Target, a C13 family peptidase from Capnocytophaga: MINNSKILIVHSLDDSTEFLSVFKEAFEEYYFVIKSNKQEEIDKVHSKIKTLNEDDIFIFLGHGASNGLFAPSSTDIRIFDKKSANEMFENKNIVLLSCKSSDFIKELSTYKRIIGFSDIPSSMNEIIAERDIVGNQRNVNEEDIKKYNKCYTNSIIKALKLLFHKKITFSQLAKYIEFFLNKEIISILEDKAKENRKDLAKLLFEFRNEMVFKDK

Starting minibinder: MDRFDRFDRFDFEDASFMSDDFRNLFRYLARLLSEVDDDDGEWRFFLRFLFFQLREEAEDFTEEELKLLD

In silico complex, binder last:
């Protein structure tokens, strides 16, 4: 059943997540940005999510780890940890576009439906860190990483447009994201002039294949 | 059996009910597979795996859901 669900998109904005501002362009009426890690700003986010009801939709854009979702420009200040996420995500439909959110979801038990992701190497620094790990040799440059970021954000936005316009349910969202990602992957492979197309396509395929959907 | 014949035949005969977007994706993959060097087995395996996953996805869509892709 598709309800008139409220929608909240929170963008934890810093220099490294600026490219996620395409979500503001696509969904301005649902978009709320937090630009600092001050507790006052975190409290505003918490107040907004508490206005949501059962079956409402919350989408987080920002940094994360296996144990939480971070405030801007921080690796230790969390907007959500296990306790606050279990309290505030209760009975809601959740998308966590952040690194290792598929692991963070393992600590959560109160959501209704949730989508999470694994590693999202969105910068050359992260790609270089992967190269230091045996078995993660990728031939991609900064332009390729920008293309990667554009491809998965576009794919998610296309699927969310269907959801927000009530064309699909949240339970269908993941398979539409996968379809749009496949379209991007094949488009990359079709461009034979692109130097690193195979490695870029594999990176985007990992993003697609490591997305998780949980329905309680 | 020739891998082109299987892909081409399957795509046309089994894809009659698919949306235009899925059909175009299968056509593109079939062309990519036709152009893989014989000694690039790792790349051929990746493309065949992507084709298999795309087929599984197409079968997971109902007729109404397919209309939303076109």
């Amino acid at each position: 059943m598709i309800n008139n669900s409220k929608i909240l998109i929170v963008h934890s904005l810093d220099d490294s997540t600026e490219f996620l501002s395409v979500f503001k362009e696509a969904f301005e009426e649902y978009y709320f940005v937090i630009k600092s890690n001050k507790q006052e700003e975190i409290d505003k986010v918490h107040s907004k999510i508490k206005t949501l009801n059962e079956d409402d939709i919350f989408i987080f854009l920002g940094h994360g780890a296996s144990n939480g979702l971070f405030a801007p420009s921080s690796t230790d200040i969390r907007i959500f940890d296990k306790k606050s996420a279990n309290e505030m995500f209760e009975n809601k439909n959740i998308v966590l576009l952040s690194c290792k959110s598929s692991d963070f979801i393992k600590e959560l038990s109160t959501y209704k439906r949730i989508i999470g992701f694994s590693d999202i190497p969105s910068s050359m620094n992260e790609i270089i860190a992967e190269r230091d790990i045996v078995g993660n040799q990728r031939n991609v440059n900064e332009e390729d990483i920008k293309k990667y970021n554009k491809c998965y954000t576009n794919s998610i936005i296309k699927a969310l447009k269907l959801l927000f316009h009530k064309k699909i349910t949240f339970s269908q969202l993941a398979k539409y994201i996968e379809f749009f990602l496949n379209k991007e992957i094949i488009s990359i492979l079709e461009d034979k002039a692109k130097e690193n197309r195979k490695d870029l396509a594999k990176l985007l395929f990992e993003f697609r294949n490591e997305m998780v959907f949980k329905d309680k | 059996m020739d891998r082109f014949d299987r892909f081409d035949r399957f795509d046309f005969e089994d894809a009659s009910f698919m949306s235009d977007d899925f059909r175009n994706l299968f056509r593109y993959l079939a062309r990519l597979l036709s152009e893989v060097d014989d000694d690039d087995g790792e790349w051929r395996f990746f493309l065949r795996f992507l084709f298999f996953q795309l087929r599984e996805e197409a079968e997971d869509f109902t007729e109404e859901e397919l209309k939303l892709l076109d």

All structures and effects on binding described here come from computation, and none has been measured.

## Variant 1: F46T and E57N

Q: Is the F46T/E57N variant predicted to outperform the starting design at binding?

A: No, it is predicted to underperform, and the starting design remains the current lead. In the binder's second helix, Phe46 lies against the target's Lys202 and Phe205. Glu57 forms a hydrogen bond with target Asn182 and a salt bridge with Arg208. The variant cannot be placed on the target with confidence, so its contacts are unknown. Losing either the aromatic ring or the negative charge could be responsible.

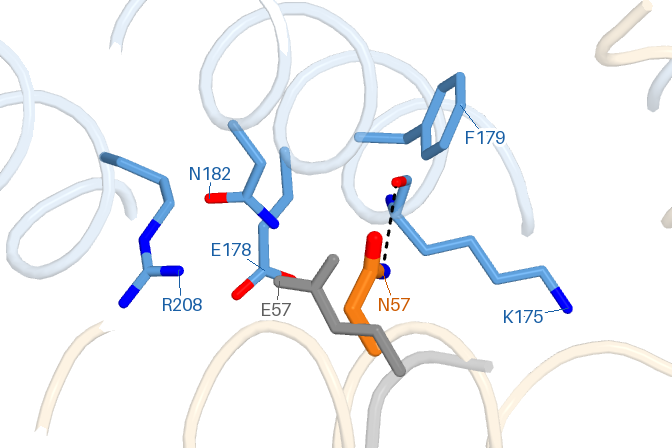
E57N near target Glu178, Asn182 and Arg208, with the old side chain in gray, the new one in orange and target residues in blue. In every panel, a dashed line is a polar contact in that particular model; some don't hold up in repeat predictions, and the text doesn't count them.

## Variant 2: W43Y

Q: What does W43Y do to the modelled interaction with the target?

A: It tightens it greatly, and the variant becomes the current lead. Like the tryptophan it replaces in helix 2, Tyr43 rests on the target's Leu189 and Lys198, but it adds a hydrogen bond to Arg197. Binder Phe46 also gains contact with target Ala201, while binder Asp21 loses its salt bridge to Lys183. The smaller ring, with its polar tip, may let this helix settle more closely against the target.

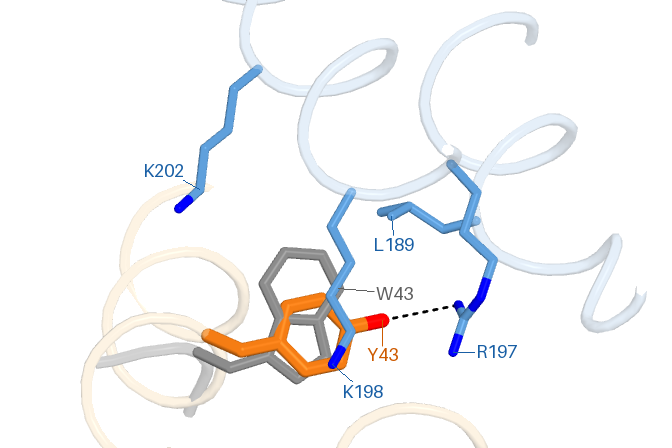
W43Y beside target Leu189, Arg197 and Lys198.

## Variant 3: F49H and E65D

Q: Do F49H and E65D leave predicted binding intact?

A: Yes, essentially untouched, and the current lead stays. His49 in helix 2 still lies on the target's Phe205. In helix 3, Asp65 preserves the glutamate's hydrogen bond to target Gln172 and salt bridge to Lys175, and still engages Tyr176. A flat ring replaces a flat ring and an acid replaces an acid, which probably explains the tolerance. Two salt bridges appear elsewhere, from binder Asp21 to Lys183 and binder Glu42 to Lys202, with no net benefit.

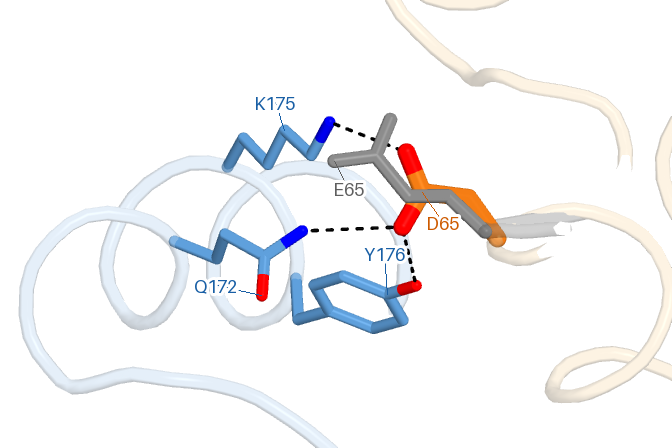
E65D with target Gln172, Lys175 and Tyr176.

## Variant 4: L32F and Q53K

Q: Is the L32F/Q53K variant expected to bind better than the current lead?

A: Yes, it is expected to outperform, and both mutations carry forward. In helix 1, Phe32 keeps the leucine's contacts with target Leu189 and Glu190 and also reaches Ile186. In helix 2, Lys53 stays on target Phe205 and lies against Arg208, where the glutamine made a hydrogen bond. Binder Tyr28 gains a hydrogen bond to Glu190, and binder Glu42 a salt bridge to Lys202. Broader nonpolar coverage may help, but this comparison cannot assign the gain to either mutation.

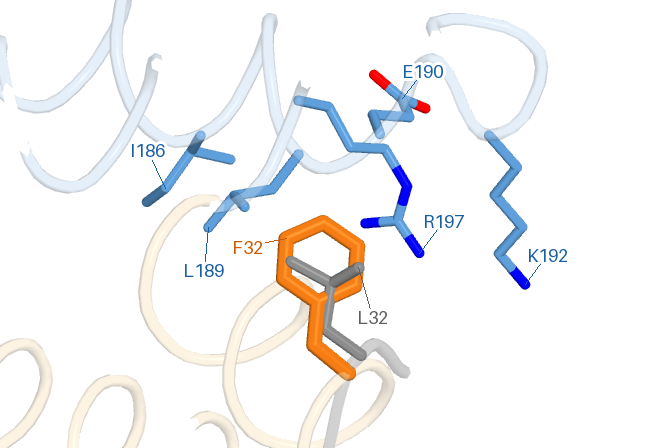
L32F with target Ile186, Leu189 and Glu190.

## Variant 5: E35K and L69I

Q: How do E35K and L69I affect the computed interaction?

A: They loosen it severely, so neither is kept. Glu35 in helix 1 forms a salt bridge with the target's Lys192, whereas Lys35 puts two positive charges side by side. Ile69 in helix 3 retains the leucine's contacts with target Tyr176 and Phe179. Binder Tyr28 loses its hydrogen bond to Glu190. Turning attraction into repulsion is the likelier cause, although the isoleucine's different shape could contribute.

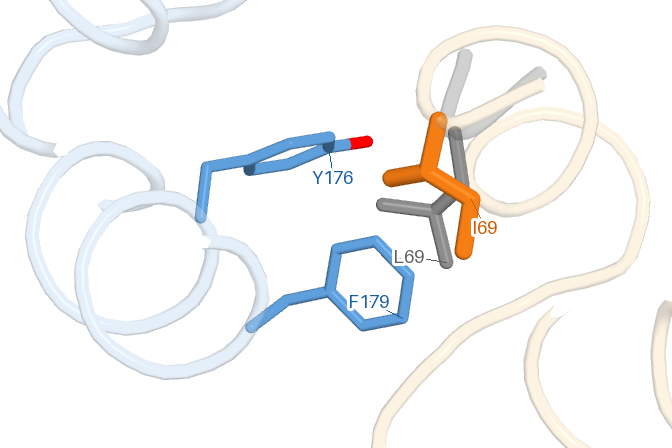
L69I against target Tyr176 and Phe179.

## Variant 6: L25W

Q: Does modelled binding survive L25W?

A: No, it is badly impaired, and the current lead stays. Leu25 in helix 1 nestles among the target's Phe179, Lys183 and Ile186. With tryptophan there, no reliable bound arrangement emerges. The space probably suits a compact aliphatic side chain and cannot take a rigid double ring.

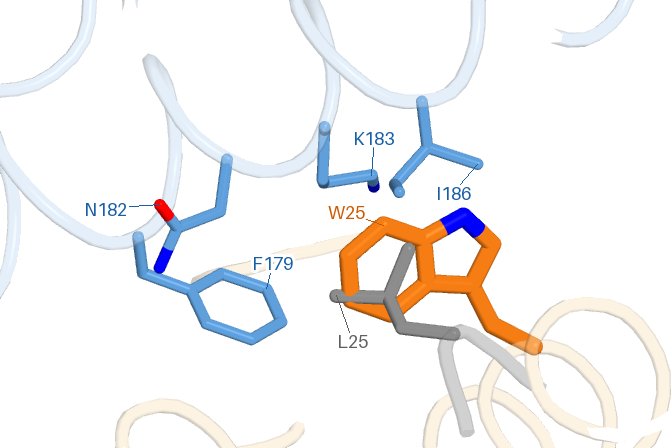
L25W among target Phe179, Lys183 and Ile186.

## Variant 7: L29Y

Q: Does the L29Y variant beat the current lead in predicted binding?

A: No, it falls far short and is dropped. Leu29, one turn further along helix 1, touches the target's Ile186, while Tyr29 makes no consistent contact with the target. One lost contact hardly explains so large an effect. The bulky, polar-tipped ring may also disturb how the binder's own helices fit together.

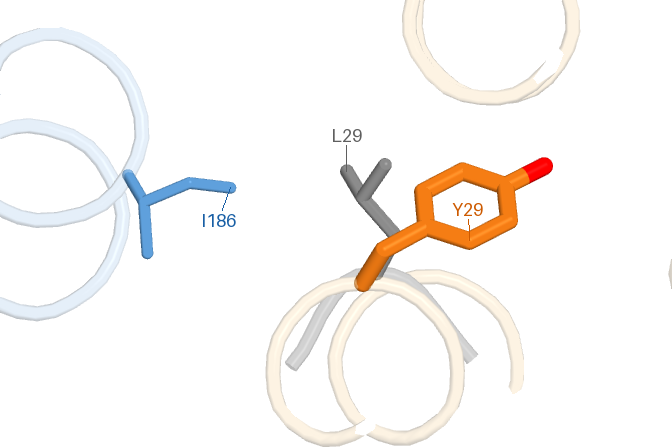
L29Y near target Ile186.

## Variant 8: L68F

Q: What is L68F expected to do to the interaction?

A: Nothing notable; the interaction is expected to hold, and Leu68 stays. Near the end of helix 3, the leucine contacts the target's Lys167 and Tyr176. Phenylalanine keeps Lys167 and exchanges Tyr176 for Leu162, apparently an even trade of one hydrophobic partner for another.

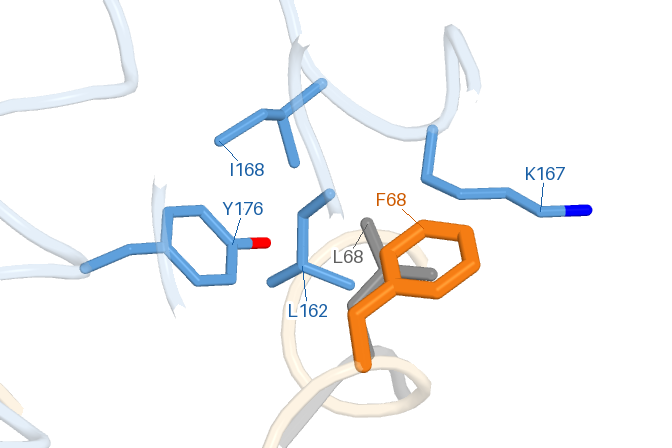
L68F with target Leu162, Lys167 and Tyr176.

## Variant 9: K53M

Q: Does K53M preserve computed binding?

A: Yes, almost unchanged, so the current lead keeps Lys53. Methionine maintains the lysine's contact with the target's Phe205 but loses the one with Arg208. Since a neutral chain of similar length serves equally well, the positive charge seems unnecessary here.

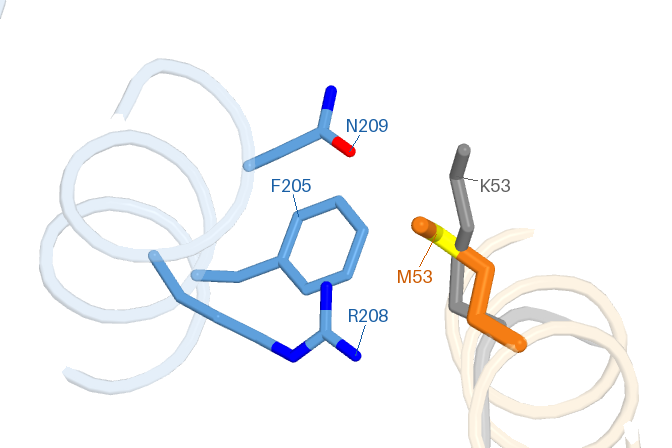
K53M beside target Phe205 and Arg208.

## Variant 10: F10V and L50F

Q: Is the F10V/L50F variant predicted to outperform the current lead?

A: Yes, it is predicted to bind better and takes over with both mutations. Binder position 10 lies in a loop and has no lasting contact with the target as either residue. In helix 2, Leu50 touches only target Phe205, whereas Phe50 also reaches Asn182, Ile185 and Ile186. The ring appears to fill a largely hydrophobic space that leucine leaves open. That makes it the likelier contributor, though an indirect effect of Val10 is possible.

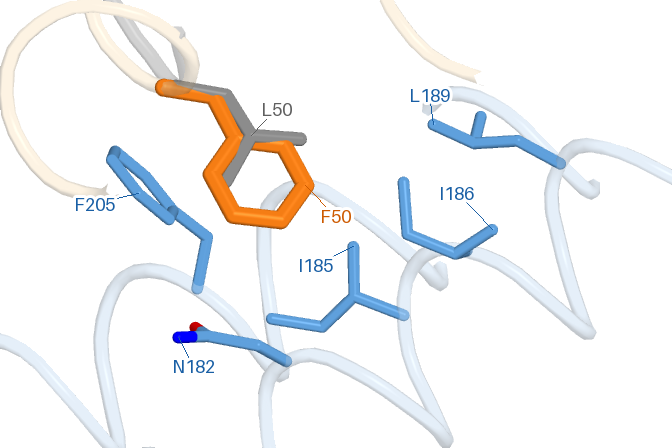
L50F among target Asn182, Ile185, Ile186 and Phe205.

## Variant 11: F50L and L68F

Q: What do F50L and L68F do to the modelled interaction?

A: They loosen it, and the current lead stays. Leu50 falls back to touching only the target's Phe205, giving up Asn182, Ile185 and Ile186. Phe68 again swaps target Tyr176 for Leu162. Because L68F alone was neutral in an earlier lead, the loss probably comes from position 50, which supports a role for its aromatic ring.

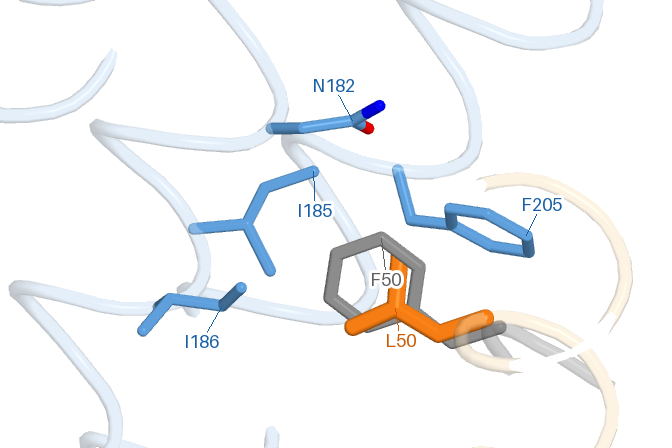
F50L with target Asn182, Ile185, Ile186 and Phe205.

## Variant 12: K53R

Q: Does K53R leave predicted binding intact?

A: Yes, essentially untouched, and the mutation is not adopted. Arg53 loses the lysine's contact with the target's Phe205 and brings its positive charge near Arg208. Both changes look unfavorable, so the contacts do not explain the result. With lysine, methionine and arginine performing alike, this position seems permissive.

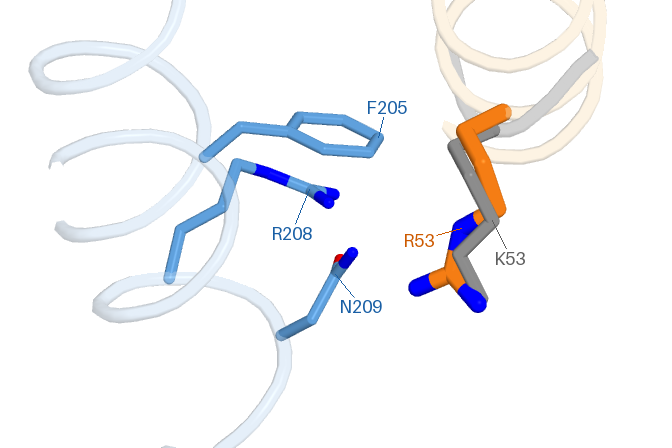
K53R near target Phe205 and Arg208.

## Variant 13: F32L

Q: Is the F32L variant expected to outperform the current lead?

A: No, they are expected to perform alike, and Phe32 stays. Leucine keeps contact with the target's Leu189 but lets go of Ile186 and Glu190. Binder Leu29 also loses Ile186, while binder Arg31 no longer sits near the like-charged Lys192. The ring's extra contacts appear dispensable in this lead, which cautions against crediting Phe32 alone for the gain in variant 4.

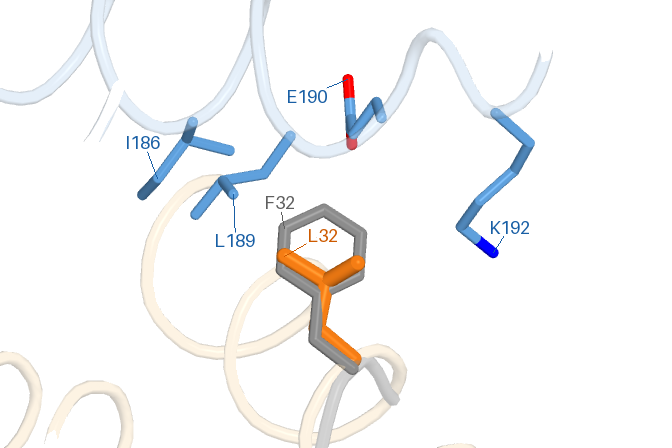
F32L with target Ile186, Leu189 and Glu190.

## Variant 14: E57D

Q: How does E57D change the computed interaction?

A: It tightens it, and the variant becomes the current lead. Asp57 in helix 2 keeps the hydrogen bond to the target's Asn182 and the salt bridge to Arg208. It remains near the negatively charged Glu178 but no longer presses against it as the glutamate did. The shorter acid plausibly eases an unfavorable encounter while keeping both useful partners.

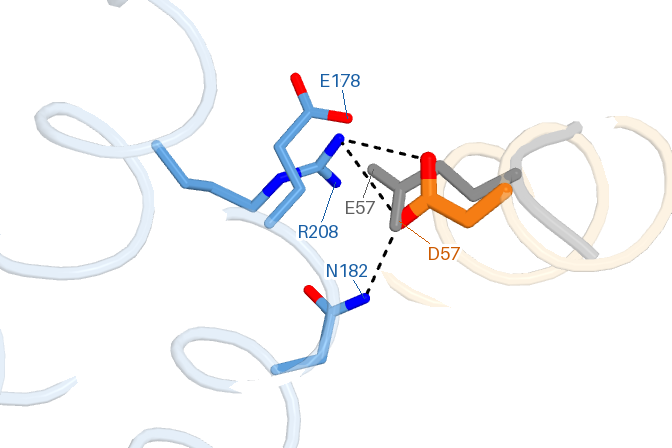
E57D among target Glu178, Asn182 and Arg208.

## Variant 15: M1F and F49D

Q: Does modelled binding hold up under M1F and F49D?

A: Yes, it is about the same, and neither mutation is kept. The binder's first residue makes no stable contact with the target before or after. Asp49 still touches target Phe205, while binder Lys53 loses both its contact with Arg208 and the close approach of their like charges. Histidine and aspartate have now each been tolerated at position 49 in double mutants, suggesting that it needs no aromatic ring.

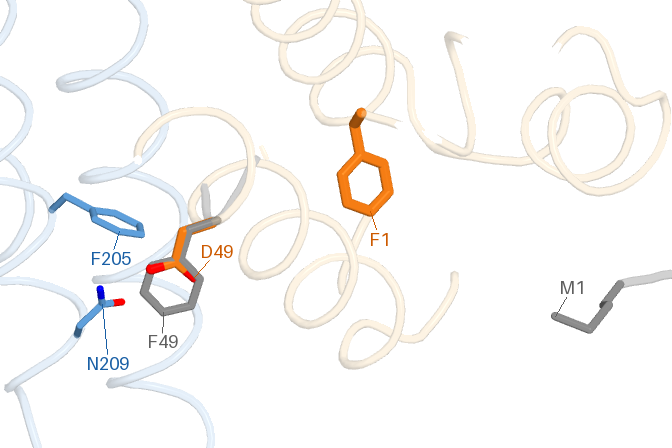
F49D and M1F, with target Phe205 and Asn209.

## Variant 16: L29A

Q: Does the L29A variant surpass the current lead in predicted binding?

A: No, it underperforms, so Leu29 stays. Alanine only grazes the target's Ile186, which the leucine rests against. With both a larger and a smaller residue faring worse, leucine's size and shape seem to matter. It may support the binder's fold too, since F32L removed its Ile186 contact at no evident cost.

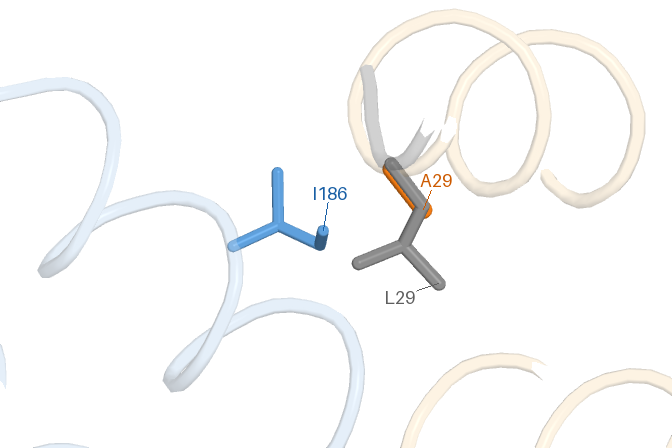
L29A near target Ile186.

## Variant 17: F32I and F61H

Q: What are F32I and F61H predicted to do to the interaction?

A: They loosen it sharply, and both are discarded. Ile32 retains the target's Leu189 and Glu190 but loses Ile186. His61, in the loop between helices 2 and 3, touches target Lys175 and Tyr176 as the phenylalanine did. Binder Leu29, Lys53 and Leu68 lose their contacts with Ile186, Arg208 and Lys167, respectively. Leucine was tolerated at position 32, so losing that ring is unlikely to be the whole cause. Isoleucine's branching near the backbone, histidine's greater polarity, or both may unsettle the fit.

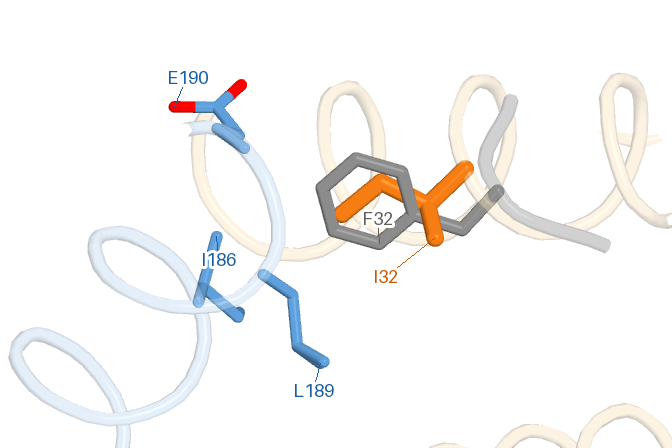
F32I with target Ile186, Leu189 and Glu190.

## The resulting design

The best design overall is variant 14: MDRFDRFDRVDFEDASFMSDDFRNLFRYLARFLSEVDDDDGEYRFFLRFFFFKLREDAEDFTEEELKLLD

It carries F10V, L32F, W43Y, L50F, Q53K and E57D. Its interface is modelled with confidence, and it is predicted to bind far better than the starting design.

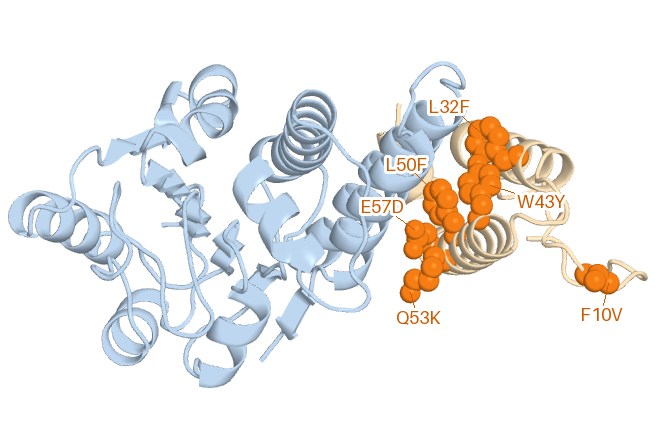
The whole final complex, with the target in pale blue, the binder in pale orange and side chains that differ from the start as orange spheres.

## What this target wants

The predictions favor hydrophobic coverage of the target's helical surface at Tyr176, Phe179, Ile185, Ile186, Leu189 and Phe205. On the binder, they favor leucine at 25 and 29, tyrosine at 43 and phenylalanine at 50, with phenylalanine or leucine at 32 and 68. Phe46, Phe61 and Leu69 also cover this surface and are best retained, although each was changed only alongside another mutation.

Around that surface, the predictions favor acidic binder residues facing the target's positive charges: Glu35 at Lys192, a short Asp57 at Arg208, and glutamate or aspartate at 65 by Lys175. Binder positions 49 and 53 appear flexible in what they accept.

The modelled results argue against bulky rings at 25 or 29, against shrinking 29 or 50, and against the pairs F46T/E57N, E35K/L69I and F32I/F61H. A larger side chain is favored only where the target appears to have room for it, as at position 50.